# Nanobody mutations against a sigma-70 region 4 protein

Our target is an RNA polymerase sigma-70 region 4 domain-containing protein.

Here is its sequence: MSDSPLPLAATVRETLEAAPREKLPMTYQDVADALGLQPPRTIQRVAQALEILMREDAAQGRSFIAALVVSRRAPHMPARGFFELAVELERFPADSSLHAQAWRDEYQRAMTRRE

And here is the starting nanobody, numbered sequentially: QVQLQESGGGLVQAGGSLRLSCAASGRPLSYYRAGWYRQAPGKEREFVATIFGRSSIDYADSVKGRFTISRDNAKNTVYLQMNSLKPEDTAVYYCAAMGPLGNFDGTYPVDYVTYWGQGTQVTVSS

Backbone model:
């Protein structure tokens, strides 16, 4: 058994990399459920893990695995914070009118990388 | 760990101005969405303003046009400039830091805050 606590981020990455194509994209709640997280703050804890993954992927020049996670609310895109962080990391343009397409491109790159 | 320390609160006449500061130590505040919340006596803590990155700024409707949030990354500090103050603005003001991905729908529930400051009192006399 490992004596060290594993960061939630590593578990979230493994979950998203292993998820069947027909289960993607996942919602933030779907990720929380897959990890067996119990209230309170389950969605916030998933979001914090995804932030860690975005910073890791950007540092390594990789597509964002976090692009595979979306809000359950219409229009079923990642939360606003995903786009704001992607802009801060200089991966998405600052012009928010371009964000839907930038996300669709990123989604496709993340899917290709897993395969 | 991030420690947040507010300053700049005080007593001011209605129509006046105050500038709150929040100095952070530990990690760079630029890693977080920084914000201000306030709590009036007998009321729940409520969102006032947030800032993340270069241009992601939101305000509560009750303060739009009167309050301005800004930050100075070199000083690891976030500010709240409060103009045209009203007695209804009387509250303890709390600096807050949260993750950027917690902003799902443009709301900022207190549950999303990871680090709180100790609070600074603002009192607006009529």
């Amino acid at each position: 058994m490992s004596d060290s606590p594993l960061p939630l981020a590593a578990t979230v990455r493994e979950t998203l990399e292993a998820a069947p194509r027909e289960k993607l994209p996942m919602t933030y709640q779907d990720v929380a459920d897959a990890l067996g997280l119990q209230p309170p703050r389950t969605i916030q804890r998933v979001a914090q893990a995804l932030e860690i993954l975005m910073r890791e992927d950007a540092a390594q020049g990789r597509s964002f695995i976090a692009a595979l996670v979306v809000s359950r609310r219409a229009p079923h895109m990642p939360a606003r914070g995903f786009f704001e962080l992607a802009v801060e990391l200089e991966r998405f343009p600052a012009d928010s009118s371009l964000h839907a397409q930038a996300w669709r491109d990123e989604y496709q790159r993340a899917m290709t990388r897993r395969e | 760990q991030v420690q947040l320390q507010e300053s700049g609160g005080g007593l001011v006449q209605a129509g006046g101005s105050l500038r709150l500061s929040c100095a952070a130590s530990g990690r760079p505040l630029s890693y977080y969405r920084a914000g201000w919340y306030r709590q009036a006596p007998g009321k729940e803590r409520e969102f006032v303003a947030t800032i993340f990155g270069r241009s992601s700024i939101d305000y509560a409707d009750s303060v739009k046009g009167r309050f301005t949030i800004s930050r100075d990354n070199a000083k690891n500090t976030v500010y709240l400039q409060m103009n045209s103050l009203k007695p209804e603005d009387t509250a303890v003001y709390y600096c807050a830091a949260m993750g950027p991905l917690g902003n799902f729908d443009g709301t900022y529930p207190v549950d999303y805050v990871t680090y709180w400051g100790q609070g600074t009192q603002v009192t607006v006399s009529s």

All the structures and binding outcomes are computed, and none has been measured.

## F52T

Let's begin in the binder's CDR2, where F52T replaces a ring that rests against the target's E84, L85 and E88. The F52T form is predicted to grip the target far less tightly than its parent, the starting design. It has no reliable pose, but threonine is presumably too small to cover that stretch of helix.

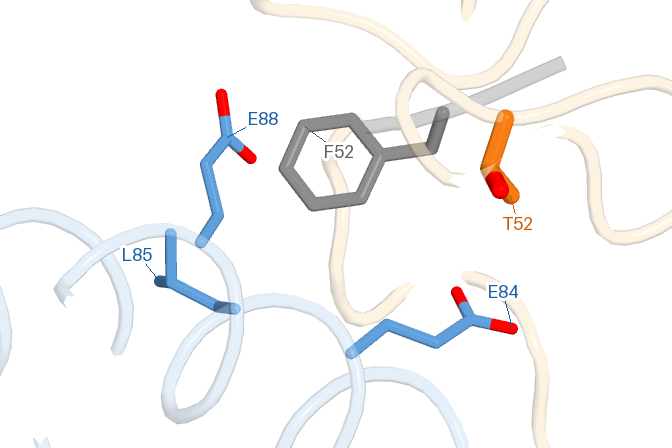
F52T beside target E84, L85 and E88, with the old side chain gray, the new one orange and the target's residues blue. Throughout, dashed lines are the polar contacts of just the one model drawn; the text follows the consensus of the predictions, so the two can differ.

## G53K

Next door, G53K changes a glycine that just grazes target E88. This variant's affinity is estimated to be far lower than the parent's. You might expect lysine to pair with that glutamate, but no convincing complex emerges. Perhaps the loop needs glycine's flexibility or small size.

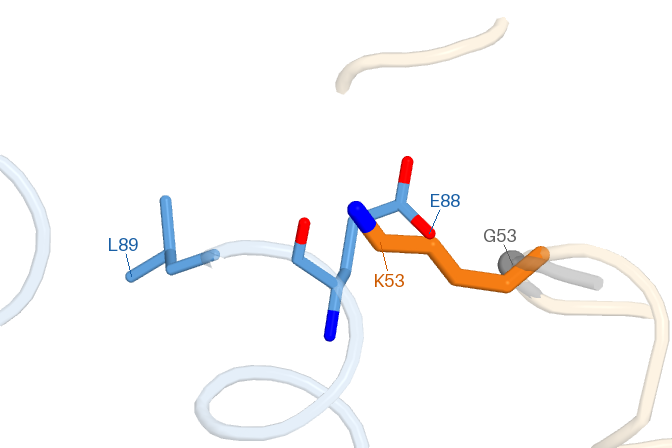
G53K laid onto the parent's pose, near target E88 and L89.

## R33Q+D105Y

Now take two charged binder residues. R33, in CDR1, forms a salt bridge with target E84, though it also sits near the like charge of target R80. D105, in CDR3, pairs with target R73. If the binder undergoes R33Q+D105Y, the complex is expected to form far less readily. The pose becomes uncertain. Losing salt bridges is a plausible cause, but we can't divide the blame.

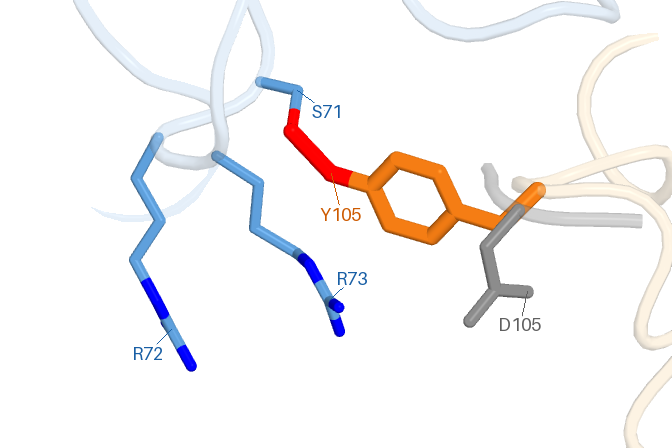
D105Y with target S71, R72 and R73.

## Y31W

In CDR1, Y31 leans on target R55 and hydrogen-bonds to it through the backbone. With Y31W present, the binder's modelled hold loosens. We have no trustworthy pose to inspect, although the bulkier ring may fit poorly against the arginine.

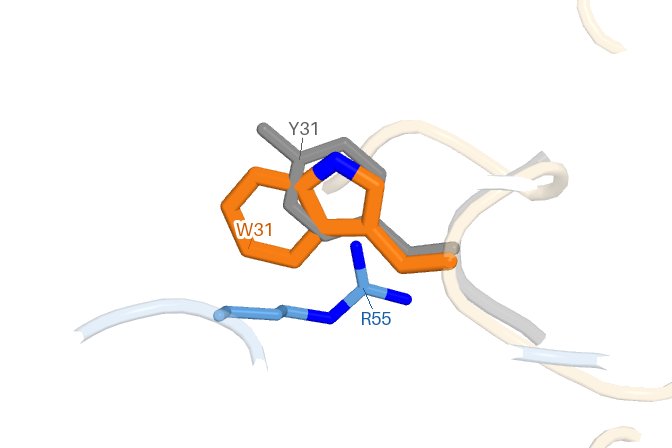
Y31W beside target R55.

## D58F

Back in CDR2, D58 makes a salt bridge with target R80. Following D58F, predicted binding is sharply reduced. The binder can't be placed with confidence, and a likely reason is that phenylalanine offers R80 no negative charge.

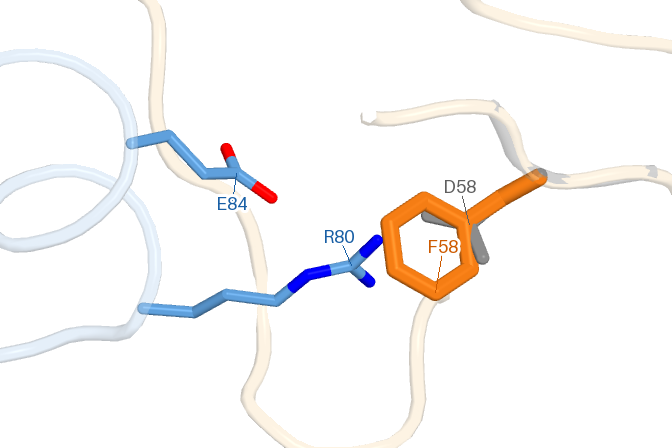
D58F laid onto the parent's pose, near target R80 and E84.

## F52H

We return to the binder's F52, lying across target E84, L85 and E88, and give it a different ring. F52H probably impairs binding severely, by the computed estimate. Again the pose is unresolved. Histidine, like threonine, is smaller and more polar than phenylalanine, which suggests this spot prefers a broad hydrophobic surface.

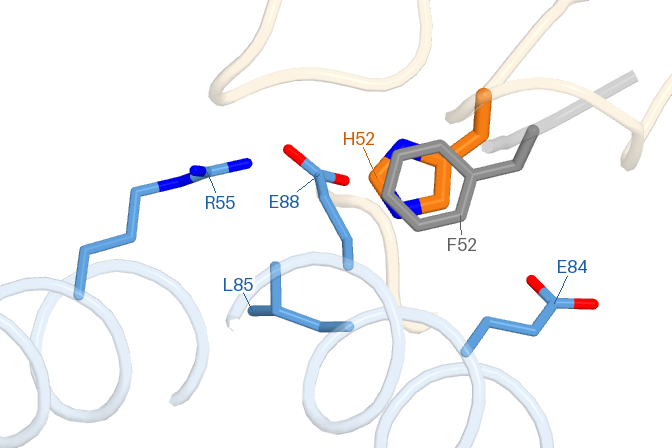
F52H with target R55, E84, L85 and E88.

## G99S+Y112D

Over in CDR3, G99 brushes target E51, and Y112 makes a backbone hydrogen bond to target Q44. The G99S+Y112D form is predicted to grip more tightly, so it becomes our parent. S99 now hydrogen-bonds to E51, and D112 both bonds to Q44 and nestles against it, though binder L101 loses touch with target F82. Short polar side chains seem to suit this polar helix face, but either mutation could be responsible.

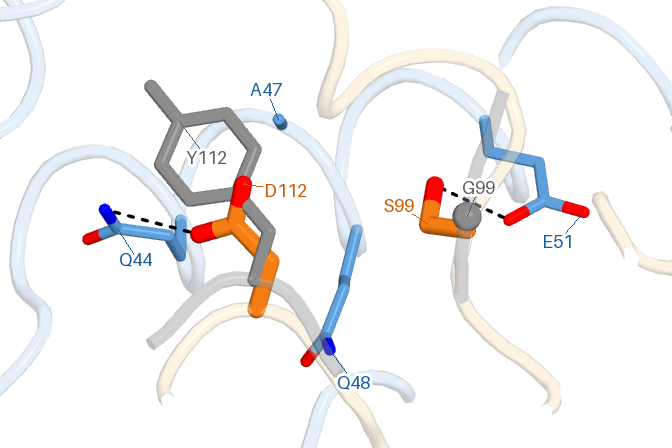
G99S+Y112D with target Q44, A47, Q48 and E51.

## P100V

Staying in CDR3, P100V replaces a proline that sits against target E51. The variant's estimated affinity is higher than the parent's, and we carry it forward. V100 touches target E51 and G81 and makes a backbone hydrogen bond to E51. Binder S99 gives up its own bond to E51, while L101 regains target F82. Why might this help? Proline has no backbone NH to donate, so valine plausibly supplies a donor for the glutamate while keeping a compact hydrophobic side chain.

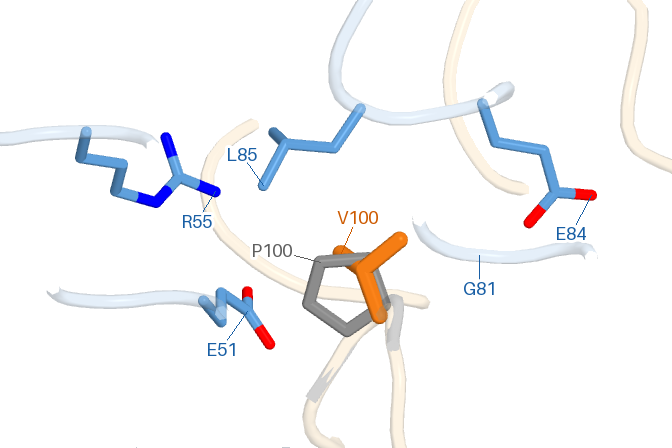
P100V with target E51, R55, G81, E84 and L85.

## T114D

Farther along CDR3, the parent's T114 makes only glancing contact with target Q48. If the binder undergoes T114D, the complex is expected to form about as readily, so the parent stays. Aspartate hardly reaches Q48 either, and binder V100 slips off target G81. The new charge apparently finds no close partner.

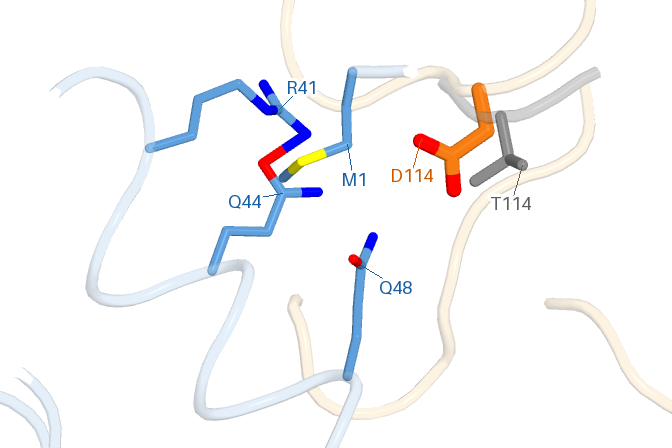
T114D with target M1, R41, Q44 and Q48.

## F104P+T114I

F104, also in CDR3, lies on the target's Y28, I43 and A79, while T114 skims target Q48. With F104P+T114I present, the predicted hold is about the same, and we keep the parent. P104 retains Y28 and I43 and trades A79 for target A47, and I114 remains peripheral. This hydrophobic patch seems not to require an aromatic ring.

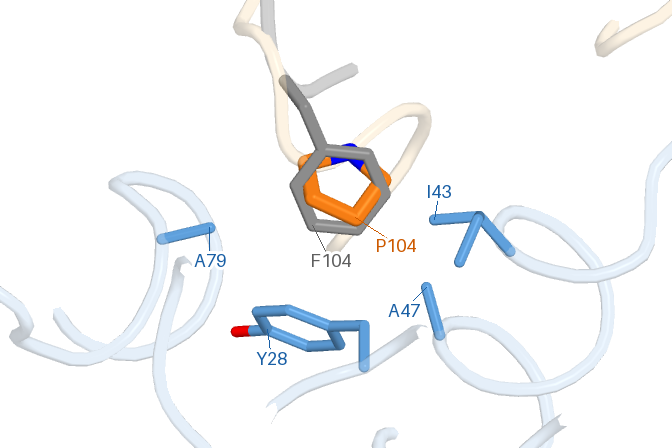
F104P with target Y28, I43, A47 and A79.

## F52L+Y115K

This design changes the binder ring spanning target E84, L85 and E88, together with CDR3's Y115, which has no lasting target contact. Following F52L+Y115K, computed binding is greatly reduced. L52 reaches only E84, K115 finds no steady partner, and binder Y31 loses its backbone bond to target R55. Lost coverage of the helix would fit the other F52 mutations, although the lysine may contribute.

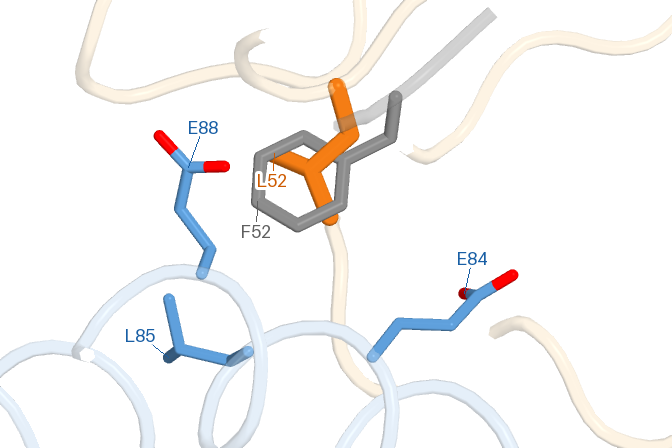
F52L with target E84, L85 and E88.

## Y115F

Here we remove just the hydroxyl from that same unengaged binder tyrosine. Y115F probably makes little difference to predicted binding, and the parent stands. F115 also forms no steady contact, so the hydroxyl appears dispensable.

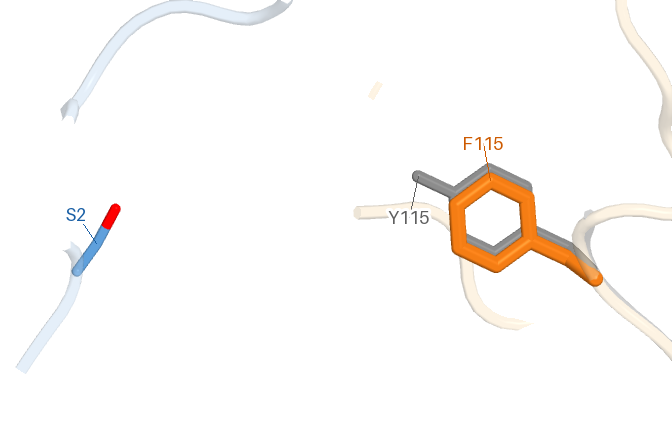
Y115F with target S2.

## S30L+D58E

In CDR1, S30 lightly touches target R55, and you'll remember that D58 pairs with target R80. The S30L+D58E form is predicted to grip less tightly. E58 keeps the salt bridge, while L30 has no consistent contact. The longer acid or the bulkier leucine may fit awkwardly, but the contacts don't really explain the drop.

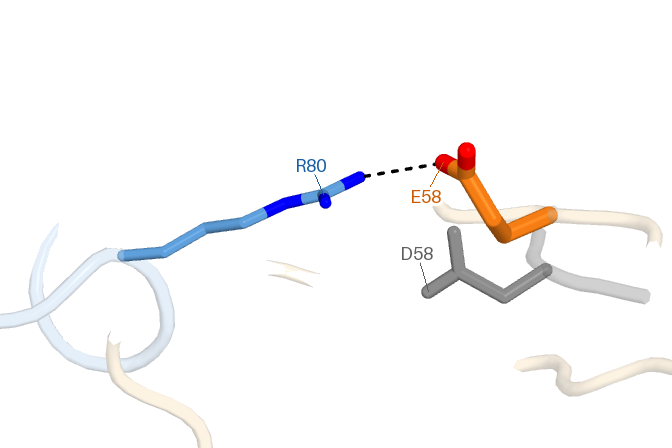
D58E beside target R80.

## F104I+T114D

Now F104I+T114D changes the binder ring on target Y28, I43 and A79, along with the threonine near target Q48. Affinity is estimated to be higher than the parent's, making this the new parent. I104 keeps the ring's partners, D114 just grazes target R41 and Q48, and binder V100 loses target G81. Since T114D alone changes little on the same parent, isoleucine likely supplies the gain, at least alongside D114. Its branched shape may fit the patch more snugly, though the contacts don't show why.

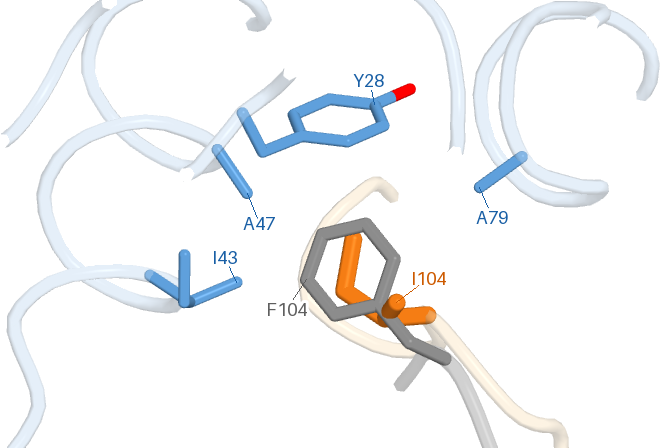
F104I with target Y28, I43, A47 and A79.

## Y31E+L101S

CDR3's L101 is tucked among the target's A47, L50, E51, M54, G81, F82 and L85, with a backbone bond to E51. Binder Y31 still holds target R55. If the binder undergoes Y31E+L101S, the complex is expected to form far less readily. S101 hydrogen-bonds to E51 and the backbone of A47, but leucine's packing is gone, and E31 scarcely meets E51 or R55. Binder S56 also loses its bond to target E84, and binder D58 now sits near that like charge. Emptying a largely hydrophobic pocket is probably costly, though we can't separate the mutations.

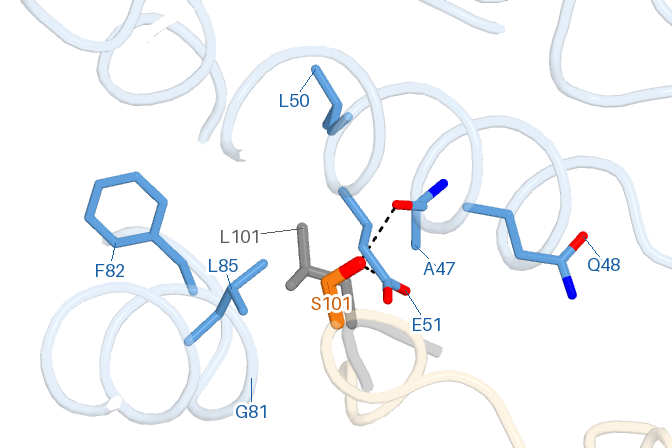
L101S with target A47, Q48, L50, E51, G81, F82 and L85.

## G99S+P100V+F104I+Y112D+T114D

These are the mutations we have carried forward, all in CDR3. Together they give the best design of the series, with a confidently modelled interface and far better predicted binding than the start.

Here is its sequence: QVQLQESGGGLVQAGGSLRLSCAASGRPLSYYRAGWYRQAPGKEREFVATIFGRSSIDYADSVKGRFTISRDNAKNTVYLQMNSLKPEDTAVYYCAAMSVLGNIDGTYPVDDVDYWGQGTQVTVSS

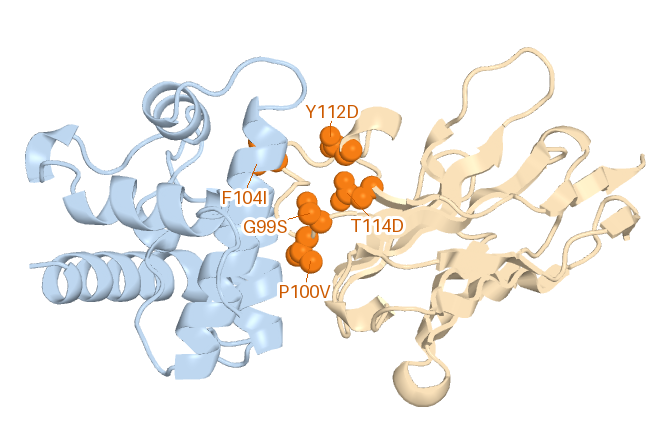
The whole final complex, with the target pale blue, the binder pale orange and side chains that differ from the start as orange spheres.

So what does this target want from a binder? The predictions favor a hydrophobic center in CDR3: leucine at 101 between the target's helices, isoleucine at 104 on target Y28, I43 and A79, and valine at 100 with its backbone free to bond to target E51. Beside these, they favor the short polar pair of serine at 99 and aspartate at 112, facing target Q48 and Q44.

In the other loops, they favor keeping Y31 against target R55, F52 across target E84, L85 and E88, and glycine at 53. The favored designs also match charges, with binder R33 on target E84, supported by a hydrogen bond from S56, and binder D58 on target R80. Positions 114 and 115 look more forgiving of the modest changes we've seen.

And the predictions argue against shrinking F52, putting lysine at 53, replacing Y31, removing the salt bridges, or making position 101 small and polar.